# Side-chain replacements in a minibinder against a HIT family protein

The target was a protein of the HIT (histidine triad) family from Bacilli, and the sequence used may represent a single domain of it. The site addressed by the binder consisted mostly of loops, with adjoining strand and helix residues.

Target sequence: MACIFCQPQPYVLENELAAAFYDLHPVSPGHLLIIPKAHYATYFDVPETTRTAMLTLLDQAKVMLDEARHPDGYNIGINVDAAAGQTVMHCHIHLIPRYHGDVPNPAGGIRKMLPHEAQ

Starting design, a helical minibinder of 63 residues: GENESEEMAALRKDAELLRQQLKDFGAIYARKAKNGKPVSPETLEAFGEFQEMHQEMMERLAQ

Structure prediction before any mutation:
């Protein structure tokens, strides 16, 4: 089997073109992945209708997580290609709930993915 | 506890997060079944694989 995300996953939400399941290696409680059901290697390969289905499911997932876990915020991100850390070549949106105190200094968020001398 | 390697500390953190996710799956799947829209057999099989993974983590942590 070449693509693990093409295989059945324990989906918690789905619509016609997209599905969501908890990340197998979560970084926070409630860390979800949203994927196209069809195989597209990167976000930029995903057709517009499928992108819309994924974003609709992202909104539904946020409501679900708000009710289940009451996070204080979210990071939403997509790794595109190996240079940006993509390791599974099937497009997936990370929805990462954040909780006050989960790190000492959360300011900057996604900007911290690259080290900076004067951050 | 005994001295833990970085590997065992990471495993303990992963096991705790997966435990929380397994609880969430159970609640979600039960609600869907109660509403007449149970998840597919394929989804349940995949969920079972997550449960087995968690059990394996707990067995490694107990060694």
């Amino acid at each position: 089997m070449a693509c693990i995300f093409c295989q059945p996953q324990p989906y918690v939400l789905e619509n016609e073109l997209a599905a969501a399941f908890y990340d197998l290696h979560p970084v926070s409680p409630g860390h979800l992945l949203i994927i196209p059901k069809a195989h597209y290697a990167t976000y930029f390969d995903v057709p517009e209708t499928t992108r819309t289905a994924m974003l609709t499911l992202l909104d539904q997932a946020k409501v679900m997580l708000d009710e289940a876990r009451h996070p204080d915020g979210y990071n939403i991100g997509i790794n595109v290609d190996a240079a940006a850390g993509q390791t599974v070549m099937h497009c997936h949106i990370h929805l990462i709930p954040r909780y006050h105190g989960d790190v000492p200094n959360p300011a900057g968020g996604i900007r911290k993915m690259l080290p900076h001398e004067a951050q | 506890g005994e001295n833990e390697s970085e590997e065992m500390a990471a495993l303990r953190k992963d096991a705790e997060l997966l435990r929380q996710q397994l609880k969430d799956f159970g609640a979600i799947y039960a609600r869907k079944a109660k509403n007449g829209k149970p998840v597919s057999p394929e989804t349940l099989e995949a969920f079972g694989e997550f449960q087995e993974m968690h059990q394996e983590m707990m067995e490694r942590l107990a060694q």

All structures were predicted, and every outcome was computed from them rather than measured. Each candidate carried one replacement in the binder and was compared with the best design so far, from which it was made.

## The binder's two helices

The first candidate carried A46W, in helix 2. The starting design could not be placed reliably on the target, so Ala46 had no assignable contacts. The candidate scored below the start. Its placement was also uncertain, leaving the result without a structural explanation, and alanine was retained.

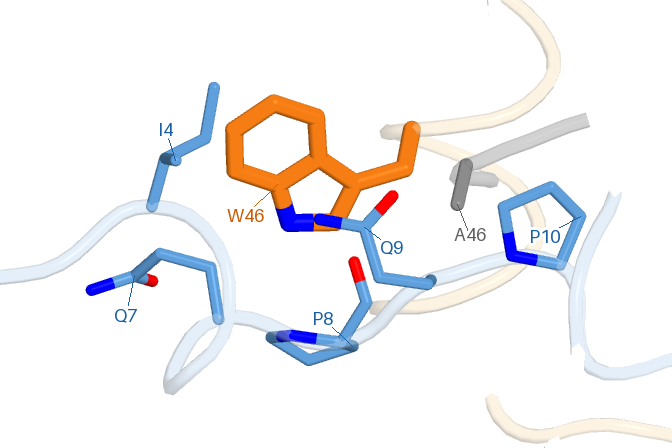
A46W, with the old side chain in gray, the new one in orange, and target residues Ile4, Gln7, Pro8, Gln9 and Pro10 in blue. Dashes in these pictures mark polar contacts in a single prediction; the discussion ignores those that don't recur across predictions.

D24F exchanged an acidic residue of helix 1, whose partners were likewise undefined, for an aromatic one. Computed binding went down, and Asp24 stayed. No dependable binding mode emerged to show whether the lost charge or the added bulk mattered.

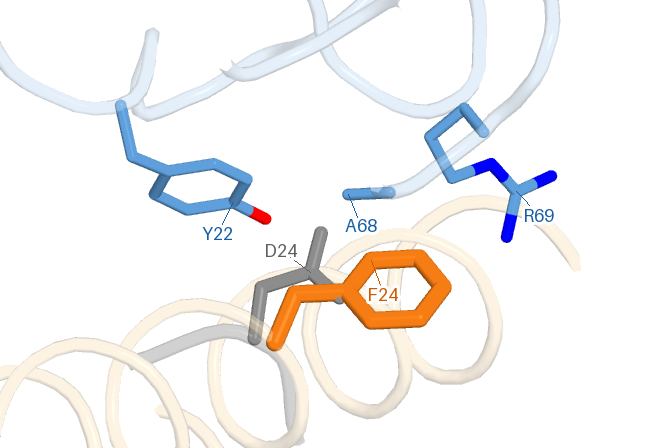
D24F beside target residues Tyr22, Ala68 and Arg69.

I28F placed a ring further along helix 1, where Ile28 had no established contacts. This replacement was expected to hurt and was set aside. The modelled complex remained too uncertain to suggest why.

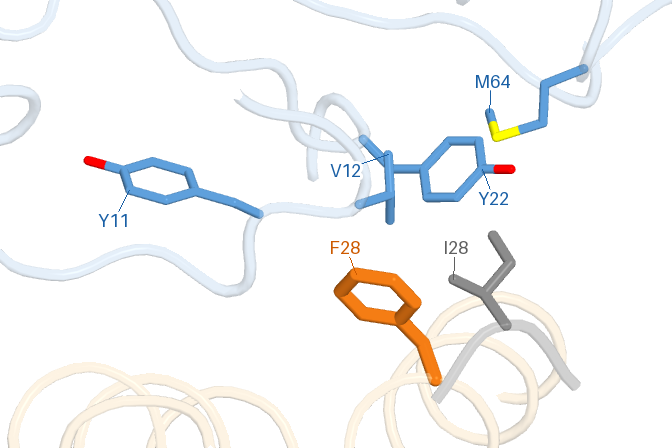
I28F with target residues Tyr11, Val12, Tyr22 and Met64.

In F25M, Phe25 of helix 1, also without defined partners, gave way to methionine. The candidate scored far above the start and became the best design so far. The binder now had a credible position on the target, with Met25 resting against target Pro10 and Tyr22. A slender, flexible hydrophobic chain probably fitted against these two rings where a rigid phenyl group could not.

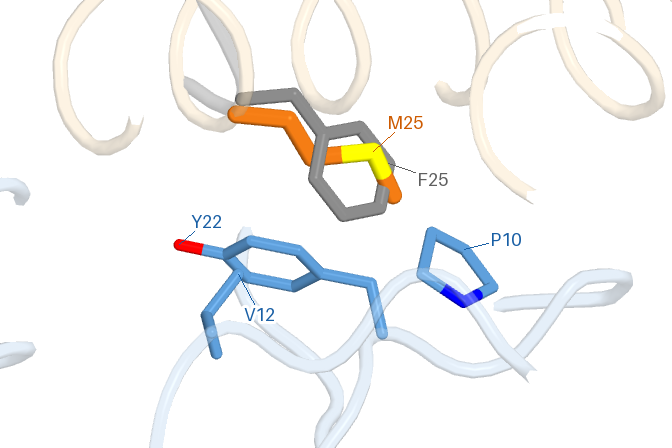
F25M with target residues Pro10, Val12 and Tyr22.

## Helix 1 and the target backbone

Q21N shortened an amide side chain by one carbon. Gln21 had lain against target Tyr22 and Pro26 and formed a hydrogen bond to the backbone of Asp23. The replacement was expected to enhance affinity and was carried forward. Asn21 still touched Tyr22 but bonded to the backbone of target Gly30, while the binder's Gln20 gained contact with target Pro29. The shorter amide may have let the helix settle more favorably against this loop.

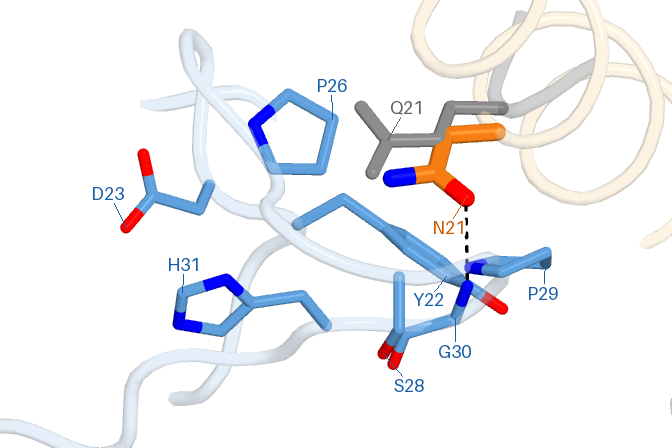
Q21N among target residues including Tyr22, Asp23, Pro26, Pro29 and Gly30.

Y29E put a carboxylate in place of Tyr29, which had leaned on target Pro10 and hydrogen-bonded to the backbone of Pro10 and Tyr11. Computed binding fell sharply, so tyrosine was kept. With Glu29, the binder no longer had a well-defined placement. Glutamate presumably could replace neither the ring's packing surface nor the reach and hydrogen-bond donation of its hydroxyl.

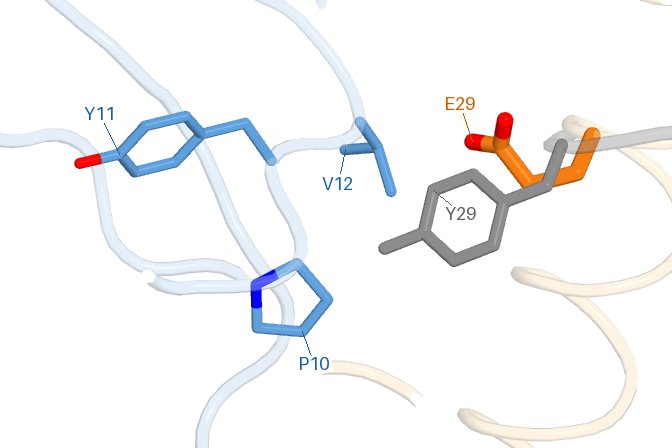
Y29E with target residues Pro10, Tyr11 and Val12.

## Helix 2 and the target loops

A46Y enlarged Ala46, which in the best design so far sat against target Gln9 and Pro10. The candidate scored far below that design and was dropped. Tyr46 touched Pro8 and Pro10 of the target but no longer Gln9. A methyl group seemed to allow a close approach to this loop that a bulky ring disturbed.

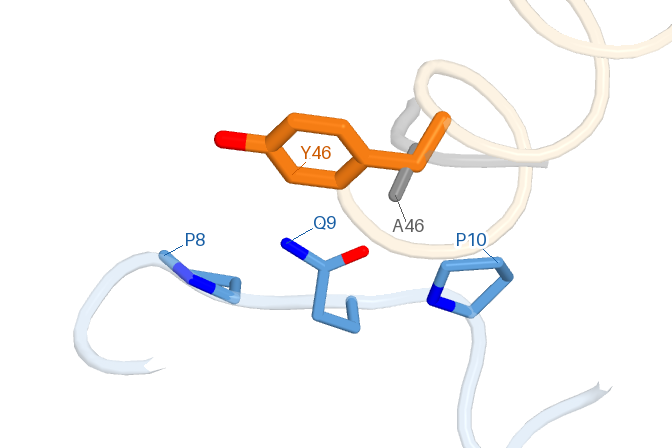
A46Y with target residues Pro8, Gln9 and Pro10.

F47Y added a hydroxyl to the neighboring Phe47, which only grazed target Pro10. Computed binding was essentially unchanged, and phenylalanine remained. Tyr47 made the same marginal contact, suggesting that the hydroxyl had little to engage at this peripheral position.

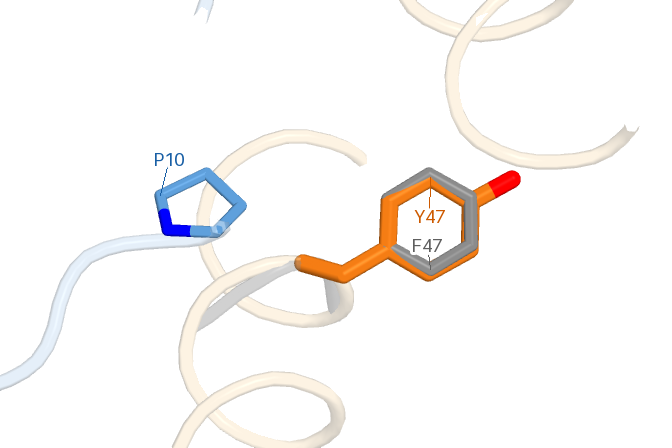
F47Y near target Pro10.

E42D shortened the acidic side chain of Glu42, which had rested on target Pro8. The two designs scored about level, and the replacement was not adopted. Asp42 still reached Pro8, so either length apparently sufficed.

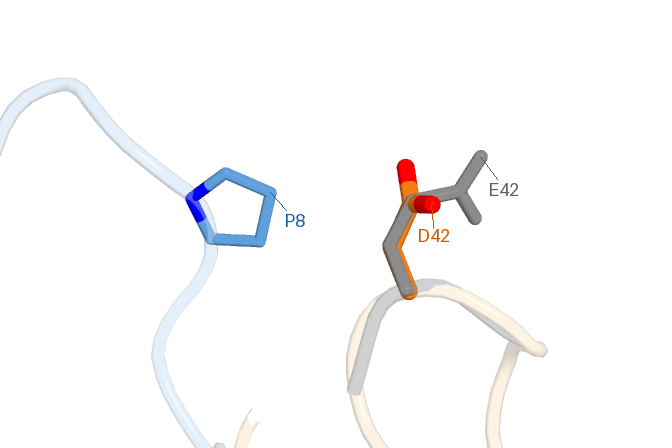
E42D near target Pro8.

M53I substituted a branched side chain for Met53, which had contacted target Leu24. Computed binding went up, making this candidate the best design so far. Ile53 met the same leucine, so the contacts alone did not explain the gain. One possibility is that isoleucine, having fewer rotatable bonds, gave up less freedom on covering that hydrophobic residue.

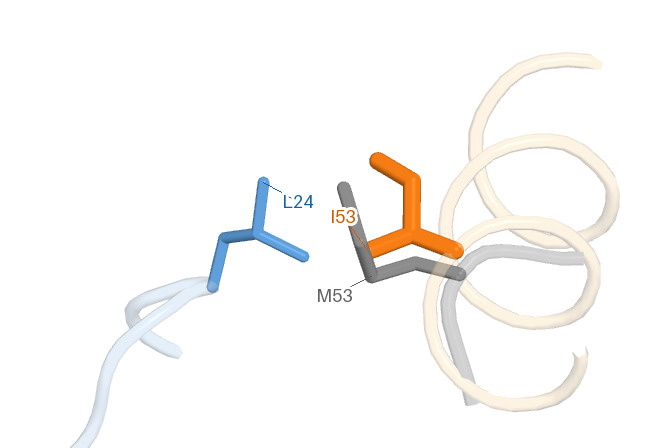
M53I beside target Leu24.

## Packing surfaces along both helices

L17V reduced the size of Leu17 in helix 1, which had spanned the target loop residues Pro26, Val27, Ser28 and Pro29. The replacement was expected to reduce affinity and was not kept. Val17 lost Val27 while retaining the others, and the binder's Asp24 lost its contact with target Tyr22. Valine was probably too short to fill the contour of this loop.

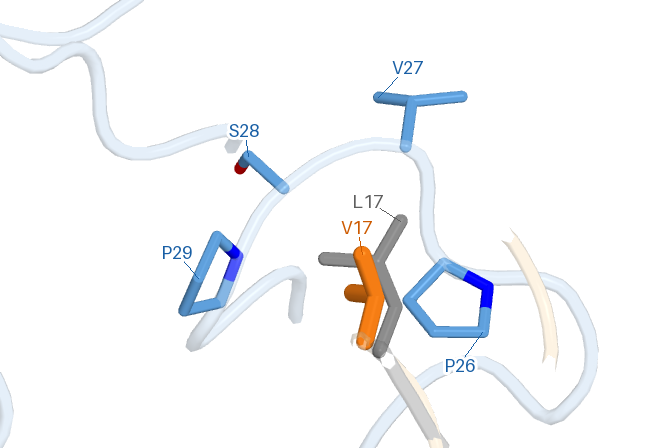
L17V with target residues Pro26, Val27, Ser28 and Pro29.

Y29Q introduced a neutral amide where Tyr29 touched target Pro10 and bonded to the backbone of Pro10 and Tyr11. This candidate scored below the best design so far, which stood. Gln29 made no persistent target contact, although the binder's Asn21 gained hydrogen bonds to the backbone of target Asp23 and His31. These apparently did not compensate. Together with Y29E, the result suggested that a flexible polar chain could not stand in for tyrosine's ring and hydroxyl.

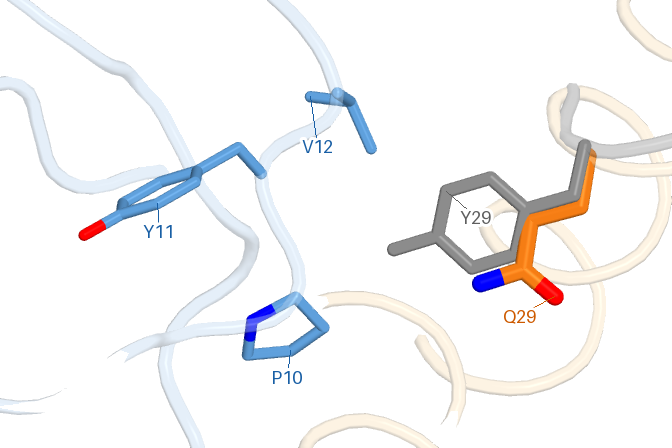
Y29Q with target residues Pro10, Tyr11 and Val12.

With A46F, a phenyl ring was added to the alanine that lay against target Gln9 and Pro10. Computed binding went down, and Ala46 was again retained. Like tyrosine, Phe46 contacted target Pro8 and Pro10 and lost Gln9. All three aromatic residues tried here had fared worse than alanine, which pointed to limited room, although the tryptophan result came from a complex of uncertain geometry.

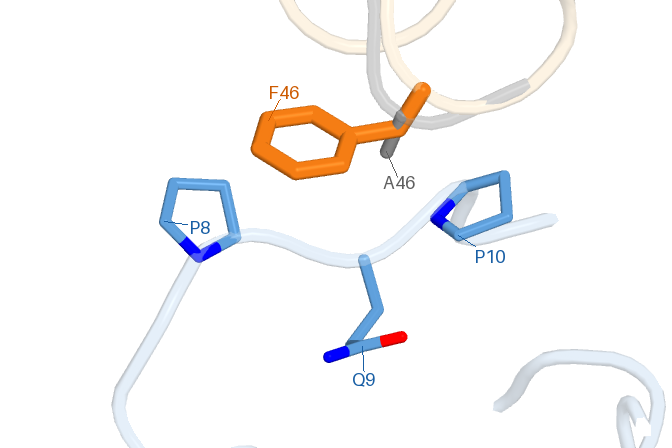
A46F with target residues Pro8, Gln9 and Pro10.

F50Y hydroxylated Phe50 of helix 2, whose ring bridged target Pro10 and Leu24. The replacement was expected neither to help nor to hurt, and Phe50 stayed. Tyr50 preserved both contacts and added a hydrogen bond to the backbone of target Tyr22. That bond may only have repaid the cost of removing water from the polar groups involved.

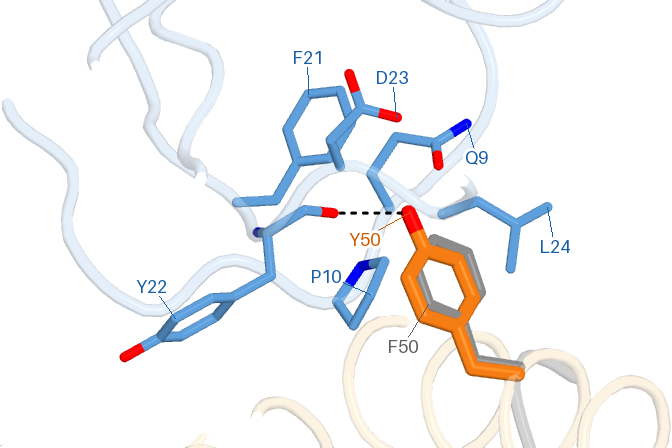
F50Y among target residues including Pro10, Tyr22 and Leu24.

I28V trimmed one carbon from Ile28 of helix 1, which had touched target Val12, Tyr22 and Met64. Computed binding stayed about the same, and isoleucine was carried on. Val28 contacted only Val12, implying that the reach to the other two residues contributed little from this position.

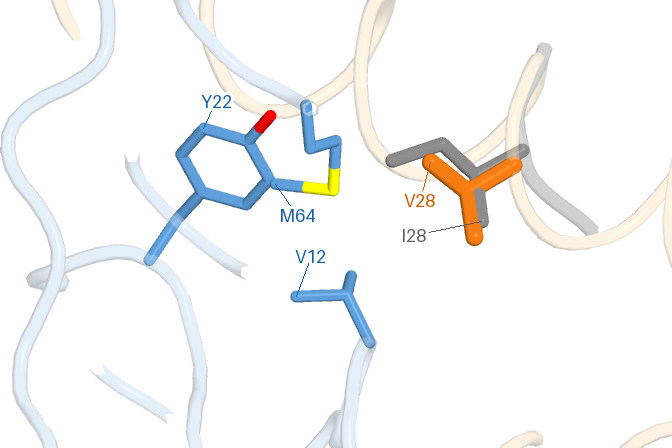
I28V with target residues Val12, Tyr22 and Met64.

## Helix 1 at the loop around target Pro26

N21L exchanged Asn21 for a nonpolar residue of similar size. In the best design so far, the asparagine lay against target Tyr22 and Pro26 and bonded to the backbone of Gly30. Computed binding dropped steeply, and the candidate was discarded. Leu21 kept both packing partners but could not form the hydrogen bond, and the binder's Gln20 lost target Pro29. The amide therefore seemed to help position the helix on this loop.

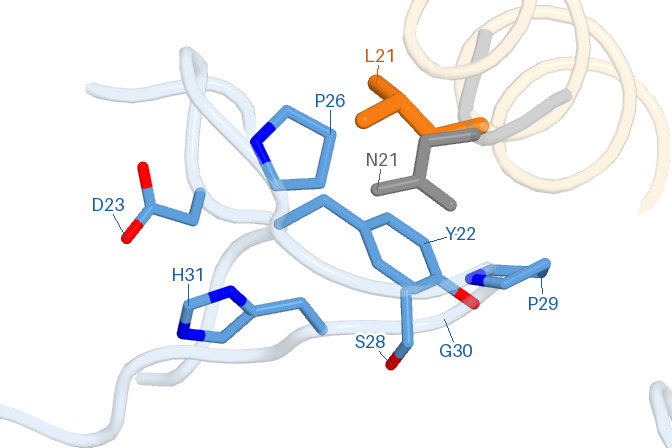
N21L among target residues including Tyr22, Pro26, Pro29 and Gly30.

L17M placed a longer, unbranched chain where Leu17 covered target Pro26 through Pro29. The replacement was expected to hurt, so leucine remained. Met17 touched the same residues, and the contacts offered no explanation. Considered alongside valine, it hinted that leucine's particular shape mattered as well as its hydrophobicity.

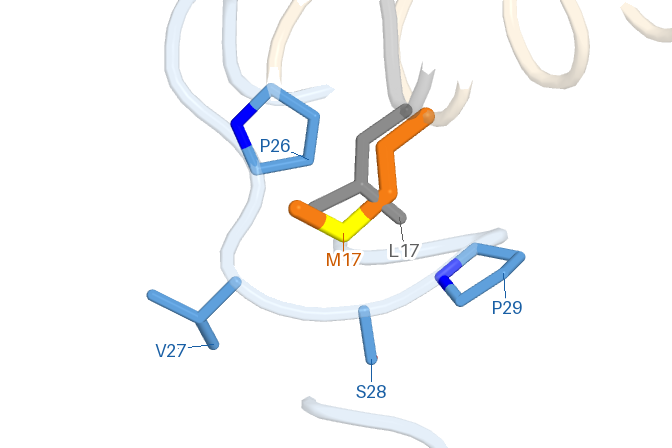
L17M with target residues Pro26, Val27, Ser28 and Pro29.

N21F set an aromatic ring in place of the asparagine that contacted target Tyr22, Pro26 and the Gly30 backbone. The candidate scored far below the best design so far and was not retained. Phe21 spread over target Tyr22, Pro26, Pro29 and Gly30 but made no hydrogen bond. Elsewhere, binder Leu17 lost target Val27, and binder Gln20 lost both its contact with target Pro29 and a backbone hydrogen bond with target Arg69. As with leucine, loss of the amide was a likely cause, and the ring may also have displaced its neighbors.

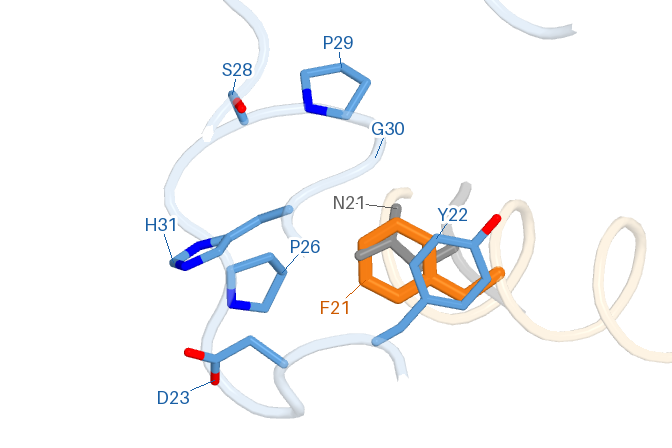
N21F among target residues including Tyr22, Pro26, Pro29 and Gly30.

## The interface as a whole

The best design overall combined F25M, Q21N and M53I. It scored far above the start, and its interface was predicted with confidence.

Final sequence: GENESEEMAALRKDAELLRQNLKDMGAIYARKAKNGKPVSPETLEAFGEFQEIHQEMMERLAQ

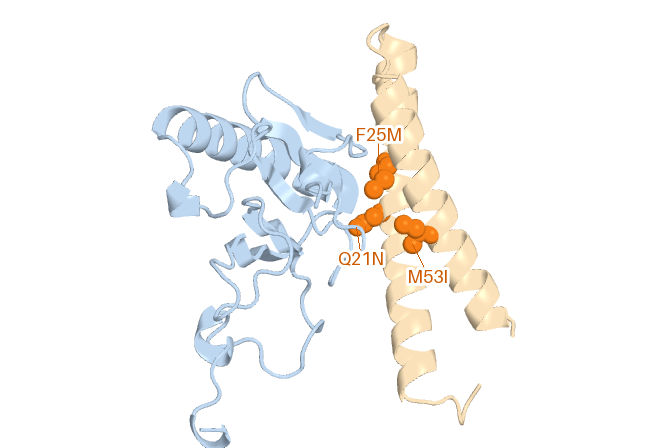
The whole final complex, with the target in pale blue, the binder in pale orange, and the side chains that differ from the start as orange spheres.

The predictions favored a binder that laid well-fitted hydrophobic side chains on the target's prolines and nearby nonpolar residues while reaching its loop backbone with polar groups. On helix 1, the largest effects came at three positions: flexible Met25 against target Pro10 and Tyr22, the short amide of Asn21 at the backbone of target Gly30, and Tyr29 at the backbone of target Pro10 and Tyr11. Binder Leu17 suited the target's Pro26 to Pro29 stretch better than valine or methionine did. In the final model, binder Gln20 also hydrogen-bonded to target Arg69 and binder Asp24 formed a salt bridge with it, although neither was varied in a reliably placed complex.

On helix 2, the predictions favored a small residue at position 46, next to target Gln9 and Pro10, and isoleucine over methionine at position 53, against target Leu24. Phenylalanine and tyrosine served about equally at position 50, and conservative changes were also tolerated at binder positions 28, 42 and 47. The choices to avoid, by these predictions, were aromatic bulk at positions 25 and 46, a nonpolar residue at 21, and glutamate or glutamine at 29. Phenylalanine at 24 or 28 was also disfavored, though only tested where the binding mode was uncertain.